Student: The target is a bacterial SDR family oxidoreductase: MSRNREFAVVTGAASGIGRATAQLLVDKGCWVLAVDKDSQGLEALEAQTGANTLCVDLGDPSDRSRVIAAGEGANYLVNAAGAILLKPIGSVTVEDWRKIQTVNAEAIFFLCQGLGPTIPAGGAIVNLSSSSAKLASTVEAAVYAASKTTILSITRSFAYALANVPVRVNAVCPAIIDTPMQDAVLDQVSSQRGITSEELQISRNASIPMGRPGRPEELARLIWFLLSDGGGYMTGQAINFGGGMVTW
The starting design is a 91-residue minibinder: MSDDDDDDDDDDDERERRRRAALMEIFRSAMRRLRRFADELGIGEEMSPKFDEMERAAEKMDARDLRALLFAVNEMTKIAREEAEEERRRR

Folding the sequences together gives this model.
Amino acid sequence: MSRNREFAVVTGAASGIGRATAQLLVDKGCWVLAVDKDSQGLEALEAQTGANTLCVDLGDPSDRSRVIAAGEGANYLVNAAGAILLKPIGSVTVEDWRKIQTVNAEAIFFLCQGLGPTIPAGGAIVNLSSSSAKLASTVEAAVYAASKTTILSITRSFAYALANVPVRVNAVCPAIIDTPMQDAVLDQVSSQRGITSEELQISRNASIPMGRPGRPEELARLIWFLLSDGGGYMTGQAINFGGGMVTW
Amino acid sequence: MSDDDDDDDDDDDERERRRRAALMEIFRSAMRRLRRFADELGIGEEMSPKFDEMERAAEKMDARDLRALLFAVNEMTKIAREEAEEERRRR
């Protein structure tokens, strides 16, 4: 008797870490529902991998309900959707705060709430946090950092709530990963400092103990480890993936 | 108590309707992909009656059966995509 194909929901799947994760899960034989608001990026992923797609804005609760309905019974949930805001801390508005918290933290909470109880025993959730949840290296990212810290609390709460099923719930805390988001940050910060993006990149690589940024595909393999049997005794954790930048 | 049972049935029906609607949205997109690769392979017109039949059948399915059909469409699309890619490499 053939085994049923495992089912995974991946948010943020049109680019970056989410895209690399969706690709890896397809390669592992999973049926994948790829979720993002970027319809062009989803179309490209679909053409490359055959993944099913759902184009939604996770800032909208009704769109979250569509993801929950389509994802019911998934073995795996990967919450990789997120937005960054780089703004002087004194200039942050209430609207800025609400927008970032809604996309990065609220959406994760309610997707975990809606999908978590439907995940069969032995399934798992991975939430994308950040080294910004543990470090305050760039004050312009304060709202982003707060949202990523909130994800660590959400992760622990759902790990506890789902432990007896069991469904494991972990966060990953990447530092500098080669992604379009990181490219945009590099361009914006280098322009603000009056240096080339190459100069800034050299300086940032030097600050990484391993001397280079991580690749999305490397992080996708860690995510798969946490979802699968390899992570079978890990729940509630906040796992660093930063080339040595954070060691606690 | 029978009133509590009736309320539970209504909630289950609404959850089932939402699940089915979401799966139909995904199914329509998946069928568009399958038709696209079939056209690329030159069999789109030949297969169109079969695809029409699958789409009509899906309209009558519950969420469980629709998910099973969607799984089958995904496998057909994977095969068609791989065949289309192989043909492009030979050219």
């Amino acid at each position: 008797m053939s085994r049923n194909r495992e089912f995974a929901v991946v948010t943020g799947a049109a680019s970056g870490i989410g895209r690399a994760t969706a690709q890896l899960l397809v390669d592992k034989g999973c049926w994948v529902l790829a979720v993002d608001k970027d319809s062009q990026g989803l179309e490209a992923l679909e053409a490359q991998t055959g993944a099913n797609t759902l184009c939604v804005d996770l800032g909208d609760p009704s769109d979250r309900s569509r993801v929950i309905a389509a994802g019911e019974g998934a073995n795996y949930l990967v919450n990789a959707a997120g937005a960054i805001l780089l703004k002087p801390i004194g200039s942050v508005t209430v609207e800025d705060w609400r927008k970032i918290q809604t996309v990065n933290a609220e959406a994760i909470f309610f997707l975990c709430q809606g999908l978590g109880p439907t995940i069969p025993a032995g399934g798992a959730i991975v939430n994308l946090s950040s080294s910004s949840a543990k470090l305050a290296s760039t004050v312009e990212a304060a709202v982003y950092a707060a949202s990523k810290t909130t994800i660590l609390s959400i992760t622990r709460s759902f790990a506890y709530a789902l432990a007896n099923v069991p469904v494991r719930v972990n966060a990953v805390c990447p530092a500098i990963i080669d992604t379009p988001m990181q490219d945009a940050v590099l361009d914006q910060v280098s322009s603000q400092r009056g240096i080339t993006s190459e100069e800034l990149q050299i300086s940032r690589n030097a600050s990484i103990p391993m001397g280079r940024p991580g690749r999305p595909e490397e992080l996708a393999r860690l995510i798969w480890f946490l979802l699968s049997d390899g992570g079978g005794y890990m729940t509630g954790q906040a796992i660093n993936f930063g080339g040595g930048m954070v060691t606690w | 108590m029978s009133d509590d049972d009736d309320d539970d049935d209504d909630d289950d029906d609404e959850r089932e309707r939402r699940r089915r609607a979401a799966l139909m949205e995904i199914f329509r997109s998946a069928m568009r992909r399958l038709r696209r690769f079939a056209d690329e392979l030159g069999i789109g017109e030949e297969m169109s009656p079969k695809f029409d039949e699958m789409e009509r059948a899906a309209e009558k399915m519950d969420a469980r059966d629709l998910r099973a059909l969607l799984f089958a469409v995904n496998e057909m699309t994977k095969i068609a995509r791989e065949e289309a890619e192989e043909e492009r490499r030979r050219r």
Where do they meet?

Tutor: Binder helices 2 and 4 cover the target's strand residues Phe7, Trp31 and Asn52, with charged Arg5, Glu46, Arg66 and Glu72 nearby. All structures and binding changes here are computed, not measured. Swapped residues are always the binder's, and their contact partners the target's. Each round builds on the baseline, the best design so far.

Student: Round one puts valine in place of Ala22, which rests against target Ala69 and Ala70. Might it bind more poorly?

Tutor: No; it is predicted to bind better, and becomes the baseline. Val22 touches Leu54, Arg66 and Ala70, so its branched side chain probably buries more nonpolar surface.

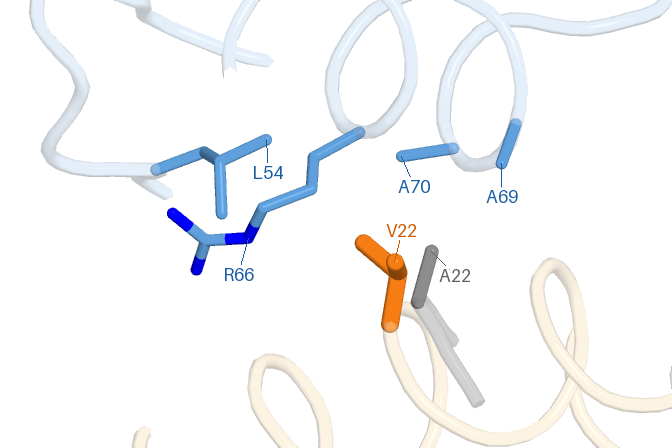
Valine (orange) in place of Ala22 (gray), with target Leu54, Arg66, Ala69 and Ala70 (blue). Only one of the repeated predictions is pictured each time, with dashes for its possible hydrogen bonds; the text counts only contacts that most of the models share.

Student: Take alanine in place of Glu25, which salt-bridges target Arg66, and asparagine in place of Ile26, which touches Asn52. Is the target held more firmly?

Tutor: No, far less firmly, by prediction. No reliable binding arrangement emerges. Losing the charge pair, the hydrophobic side chain or both could be responsible.

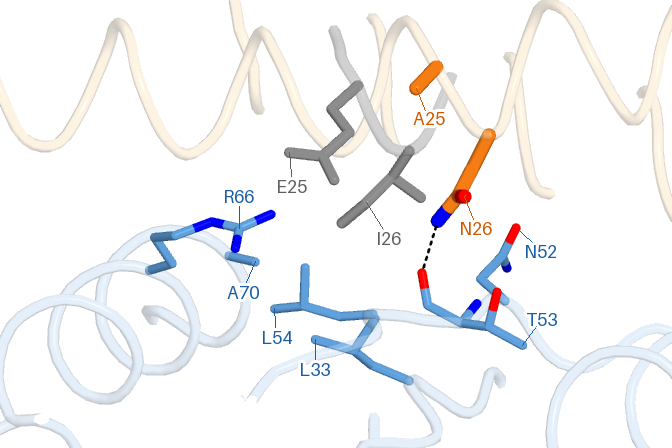
Alanine in place of Glu25 and asparagine in place of Ile26, near target Asn52 and Arg66.

Student: Now lysine in place of Ser29, which grazes target Glu46, and tyrosine in place of Phe37, which has no steady contact. Binding up, down or flat?

Tutor: Up, as modelled, and both are kept. Lys29 hydrogen-bonds to Thr53, including its backbone, while Tyr37 only brushes Ala47. Lysine's reach may help, though neither swap is tested alone.

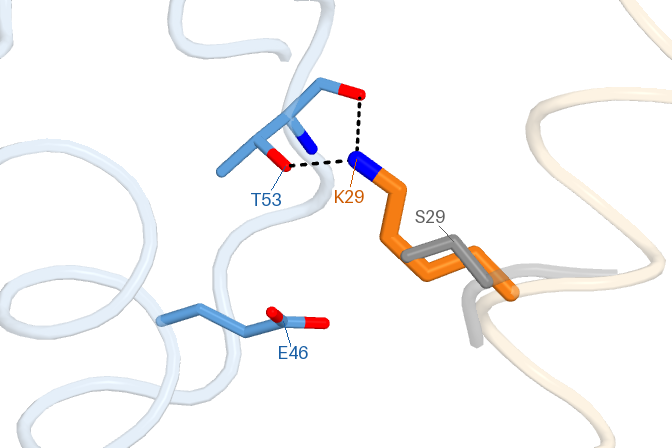
Lysine in place of Ser29, with target Glu46 and Thr53.

Student: Phenylalanine goes in place of Asn74, which touches target Trp31 and hydrogen-bonds to Asn52. Off the interface come aspartate in place of Ser2 and leucine in place of Met47. Claim: this binds better. Agree or disagree?

Tutor: Disagree; predicted binding is worse. Phe74 lies against Trp31 and Asn52 without the hydrogen bond, but any of the three swaps could carry the cost.

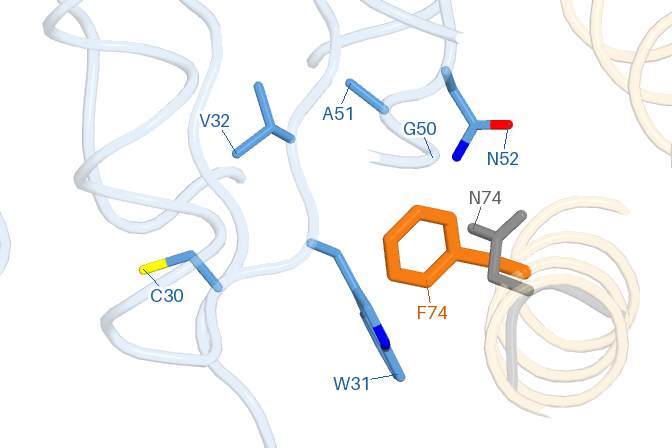
Phenylalanine in place of Asn74, near target Trp31 and Asn52.

Student: How would you categorise glutamate in place of Arg19, which touches target Ala69 and salt-bridges Glu72, plus proline in place of Glu14 and glutamine in place of Arg28, both lacking steady contacts?

Tutor: Affinity-enhancing, by prediction; all three join the baseline. Glu19 sits near the like-charged Glu72, which hardly explains a gain. However, binder Arg67 now salt-bridges Glu72 and binder Phe71 reaches Arg3, perhaps compensating.

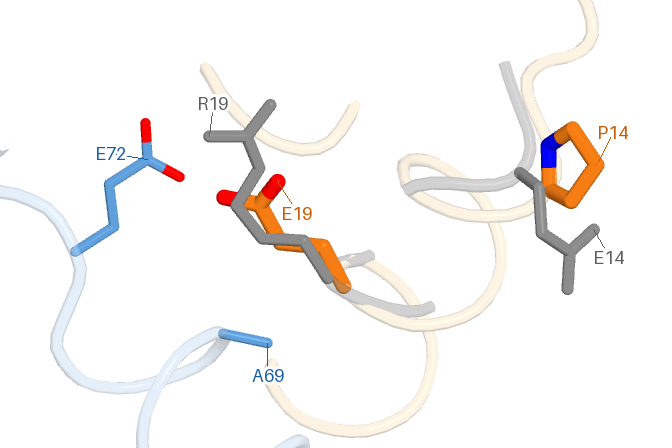
Glutamate in place of Arg19 and proline in place of Glu14, with target Ala69 and Glu72.

Student: Might phenylalanine in place of Glu19, beside target Ala69, and serine in place of Lys29, bonded to Thr53, weaken binding?

Tutor: Yes, far poorer binding is expected. The binder sits differently, with Phe19 against Trp31, Leu33 and Asn52 through Leu54, and Ser29 skimming Arg66. The new ring or the lost Thr53 bonds may drive the shift.

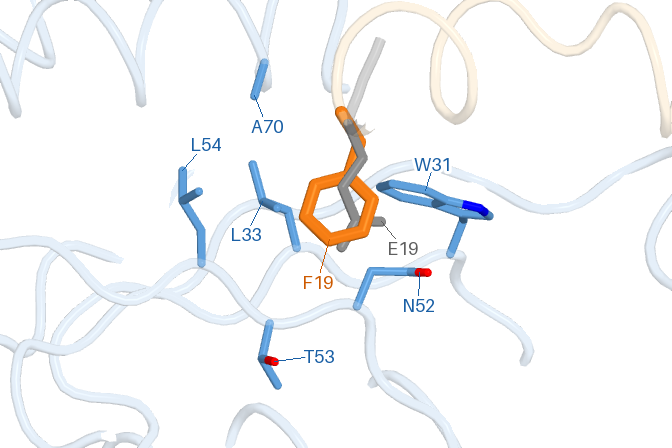
Phenylalanine in place of Glu19, near target Trp31 and Leu33, with the old binder overlaid on the new pose.

Student: Lys78 lies against the similarly charged target Arg5. Does alanine in its place give a firmer hold?

Tutor: No, the predicted hold is about the same, so the baseline stays. Ala78 has no steady contact; relief from repulsion may offset lost packing.

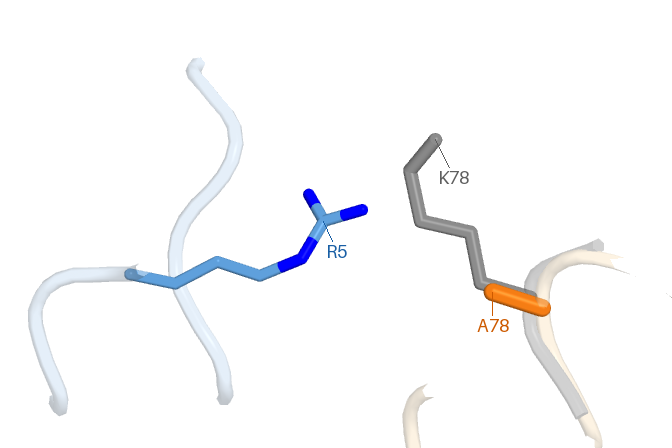
Alanine in place of Lys78, with target Arg5.

Student: Consider isoleucine in place of Leu23, which grazes target Ala70, and leucine in place of Asn74, which meets Trp31 and Asn52. Up, down or flat?

Tutor: Far down in the prediction, with no dependable placement. Leucine cannot make asparagine's hydrogen bond, and isoleucine's branching near the backbone suits helices less well; either might matter.

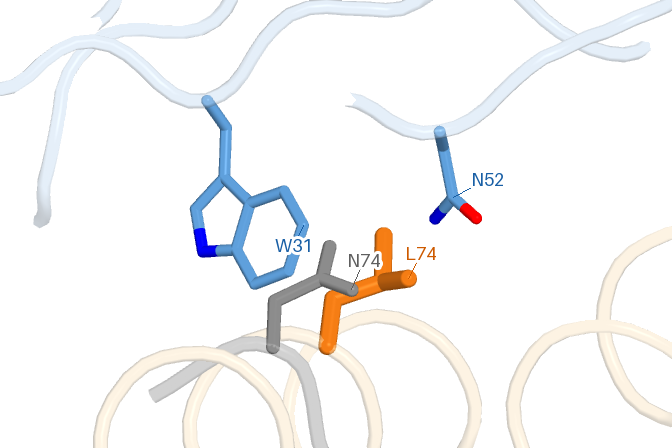
Leucine in place of Asn74, with target Trp31 and Asn52.

Student: Claim: binding improves with tyrosine in place of Ala68, which brushes target Met1, and glutamate in place of Lys78, beside Arg5. Agree?

Tutor: Disagree; computed binding is about equal, and neither is kept. Tyr68 touches Met1 and hydrogen-bonds to its backbone, but a potentially mobile chain end may offer little. Glu78 only grazes Arg5.

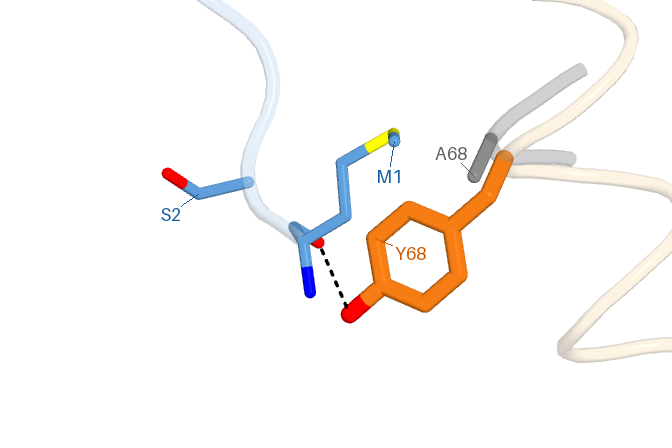
Tyrosine in place of Ala68, with target Met1 and Ser2.

Student: Categorise lysine in place of Phe71, which covers target Arg3, Phe7 and Trp31, with arginine in place of Asn74, next to Trp31 and Asn52.

Tutor: Strongly affinity-reducing, as predicted without any convincing bound structure. Two positive charges probably suit this arginine-bordered aromatic patch poorly.

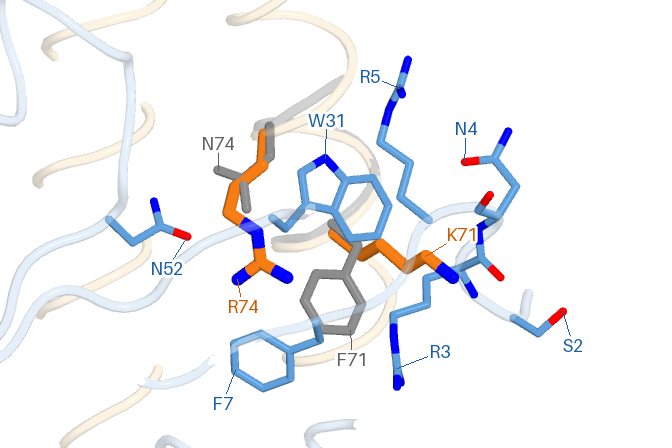
Lysine in place of Phe71 and arginine in place of Asn74, overlaid on the earlier pose near target Phe7 and Trp31.

Student: Arg33 salt-bridges target Glu46 and hydrogen-bonds to Gly50's backbone. Might histidine in its place, with tyrosine in place of Ala68 near Met1, bind more poorly?

Tutor: Yes, poorer binding is expected. His33 still touches Glu46 but loses both bonds, while Tyr68 rests on Met1. Since tyrosine seemed tolerated earlier, the shorter, mostly uncharged histidine is the likelier cause.

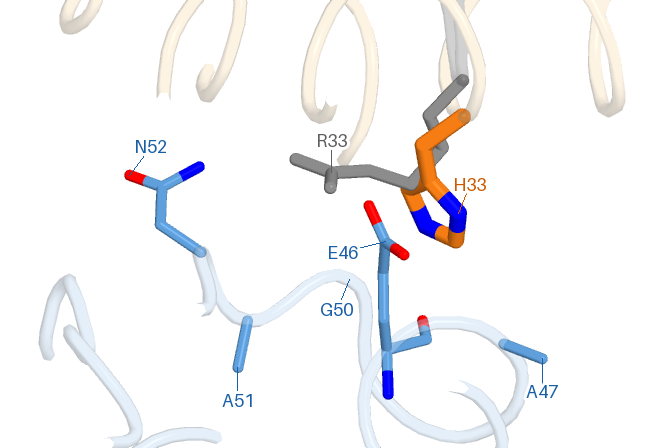
Histidine in place of Arg33, near target Glu46 and Gly50.

Student: I'm curious whether leucine in place of Glu75, which salt-bridges target Arg5, holds the target more firmly.

Tutor: No, far less firmly, as modelled. Leu75 still touches Arg5 but cannot pair with its charge, and binder Phe71 loses Arg3. This lone swap suggests that packing cannot replace the salt bridge.

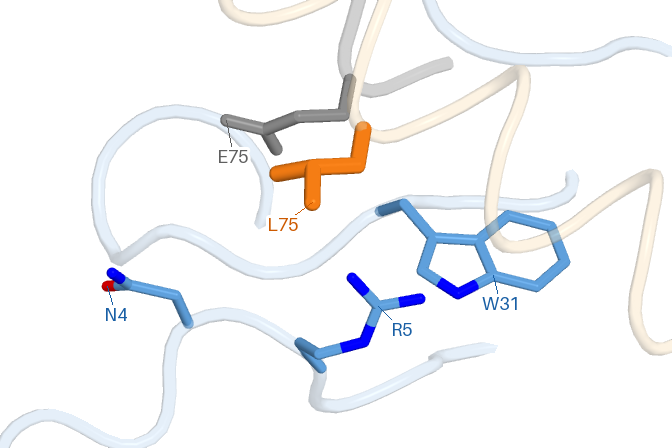
Leucine in place of Glu75, with target Asn4, Arg5 and Trp31.

Student: Up, down or flat after asparagine in place of Leu23, just reaching target Ala70, and methionine in place of Glu25, paired with Arg66?

Tutor: Sharply down, by prediction, and the binder's position is uncertain. Methionine cannot salt-bridge, while polar Asn23 might disturb the binder's own packing.

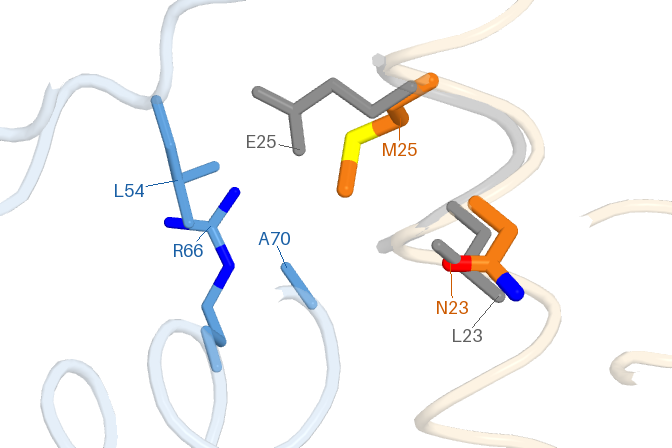
Asparagine in place of Leu23 and methionine in place of Glu25, overlaid on the earlier pose near target Arg66 and Ala70.

Student: Claim: serine in place of Ile26, against target Asn52, and asparagine in place of Arg81, against Thr49, make a better binder. Agree?

Tutor: Disagree; expected binding is far worse, with no trustworthy arrangement. Both side chains shrink, possibly removing support from both contacting helices.

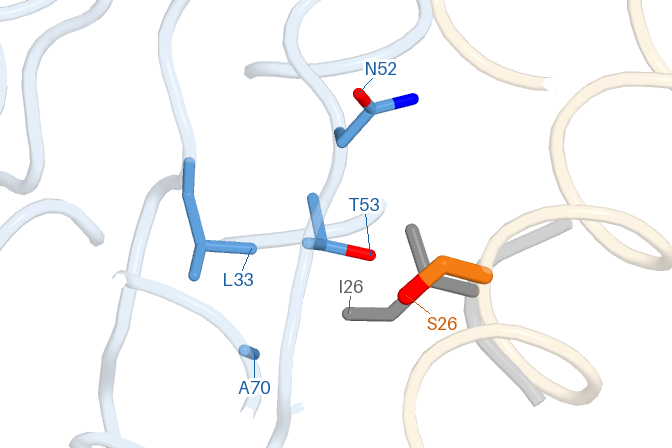
Serine in place of Ile26, overlaid on the earlier pose near target Leu33 and Asn52.

Student: Categorise isoleucine in place of Val22, nestled by target Leu54; threonine in place of Arg36, grazing Glu46; and lysine in place of Arg67, bonded to Glu72 and the Ala69 and Ala70 backbones.

Tutor: Strongly affinity-reducing in the prediction. Ile22 keeps most contacts, Thr36 has no steady one, and Lys67 bonds only to Glu72's backbone. Losing arginine's several bonds is a plausible cause, though not isolated.

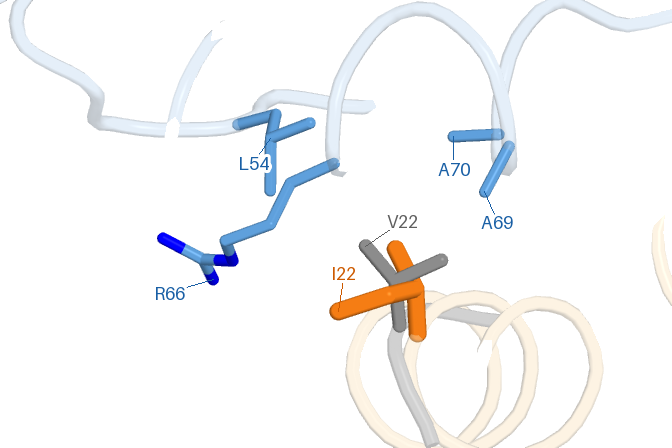
Isoleucine in place of Val22, near target Leu54, Arg66 and Ala70.

Student: Might phenylalanine in place of Asn74, by target Trp31 and Asn52, with alanine in place of Lys78, by Arg5, bind more poorly?

Tutor: No; better binding is predicted, and both enter the baseline. Phe74 meets Phe7, Trp31 and Asn52, while binder Arg33 gains a hydrogen bond to Asn52. Ala78 alone changed little, so aromatic packing probably helps. Phe74 also appeared in round four's poorer variant, however, so its benefit may depend on the surrounding sequence.

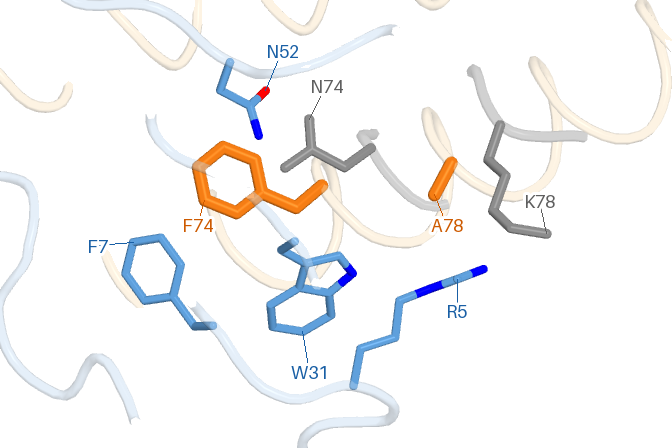
Phenylalanine in place of Asn74 and alanine in place of Lys78, with target Arg5, Phe7, Trp31 and Asn52.

Student: Is the hold firmer with phenylalanine in place of Leu23, brushing target Ala69 and Ala70; leucine in place of Phe71, on Arg3, Phe7 and Trp31; and lysine in place of Glu75, bonded to Arg5 and Trp31?

Tutor: No, the computed hold is far weaker, with no reliable placement. Lys75 probably repels Arg5, and the other swaps may upset packing.

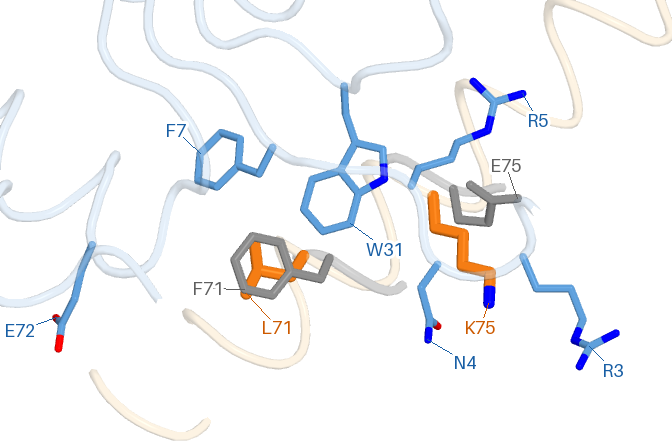
Leucine in place of Phe71 and lysine in place of Glu75, near target Arg5, Phe7 and Trp31.

Student: Take histidine in place of Tyr37, grazing target Gly50; valine in place of Phe71, on the aromatic patch; and tyrosine in place of Ile79, grazing Arg5. Up, down or flat?

Tutor: Far down, as modelled, and the new contacts are uncertain. Valine may be too small to cover the patch, though the other swaps could contribute.

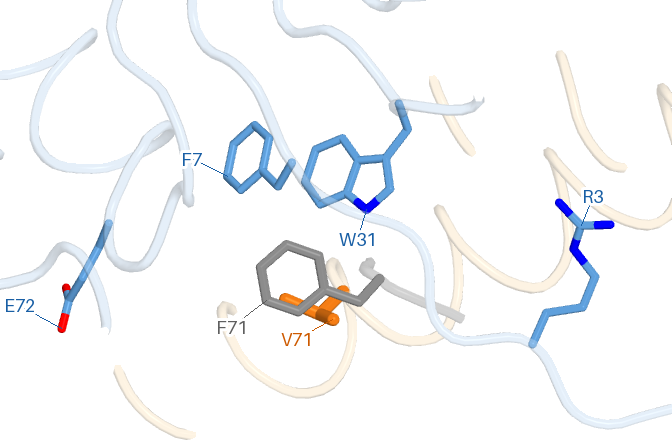
Valine in place of Phe71, near target Arg3, Phe7 and Trp31.

Student: Which design comes out best overall?

Tutor: The one from round sixteen, predicted to bind far better than the start: MSDDDDDDDDDDDPRERRERAVLMEIFQKAMRRLRRYADELGIGEEMSPKFDEMERAAEKMDARDLRALLFAVFEMTAIAREEAEEERRRR
It carries Pro14, Glu19, Val22, Gln28, Lys29, Tyr37, Phe74 and Ala78, and its interface is modelled with confidence.

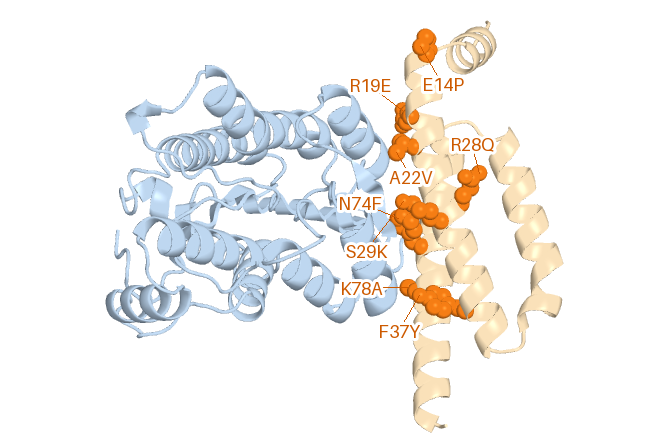
The final complex, with the target pale blue, the binder pale orange and changed side chains as orange spheres.

Student: So what does this target want from a binder?

Tutor: On helix 4, the predictions favor aromatic rings at 71 and 74 over target Phe7 and Trp31, glutamate at 75 facing Arg5, and arginines at 67 and 81 reaching Glu72 and Thr49 respectively. On helix 2, they favor valine at 22 against Leu54, a hydrophobic residue at 26, glutamate at 25 for Arg66, lysine at 29 for Thr53 and arginine at 33 for Glu46.

Single swaps support Val22 and Glu75; the rest is inferred from combinations and contacts. The predictions argue against breaking the salt bridges at 25, 33, 67 and 75, making 26 polar, shrinking 71, or putting positive charge on the target's aromatic patch.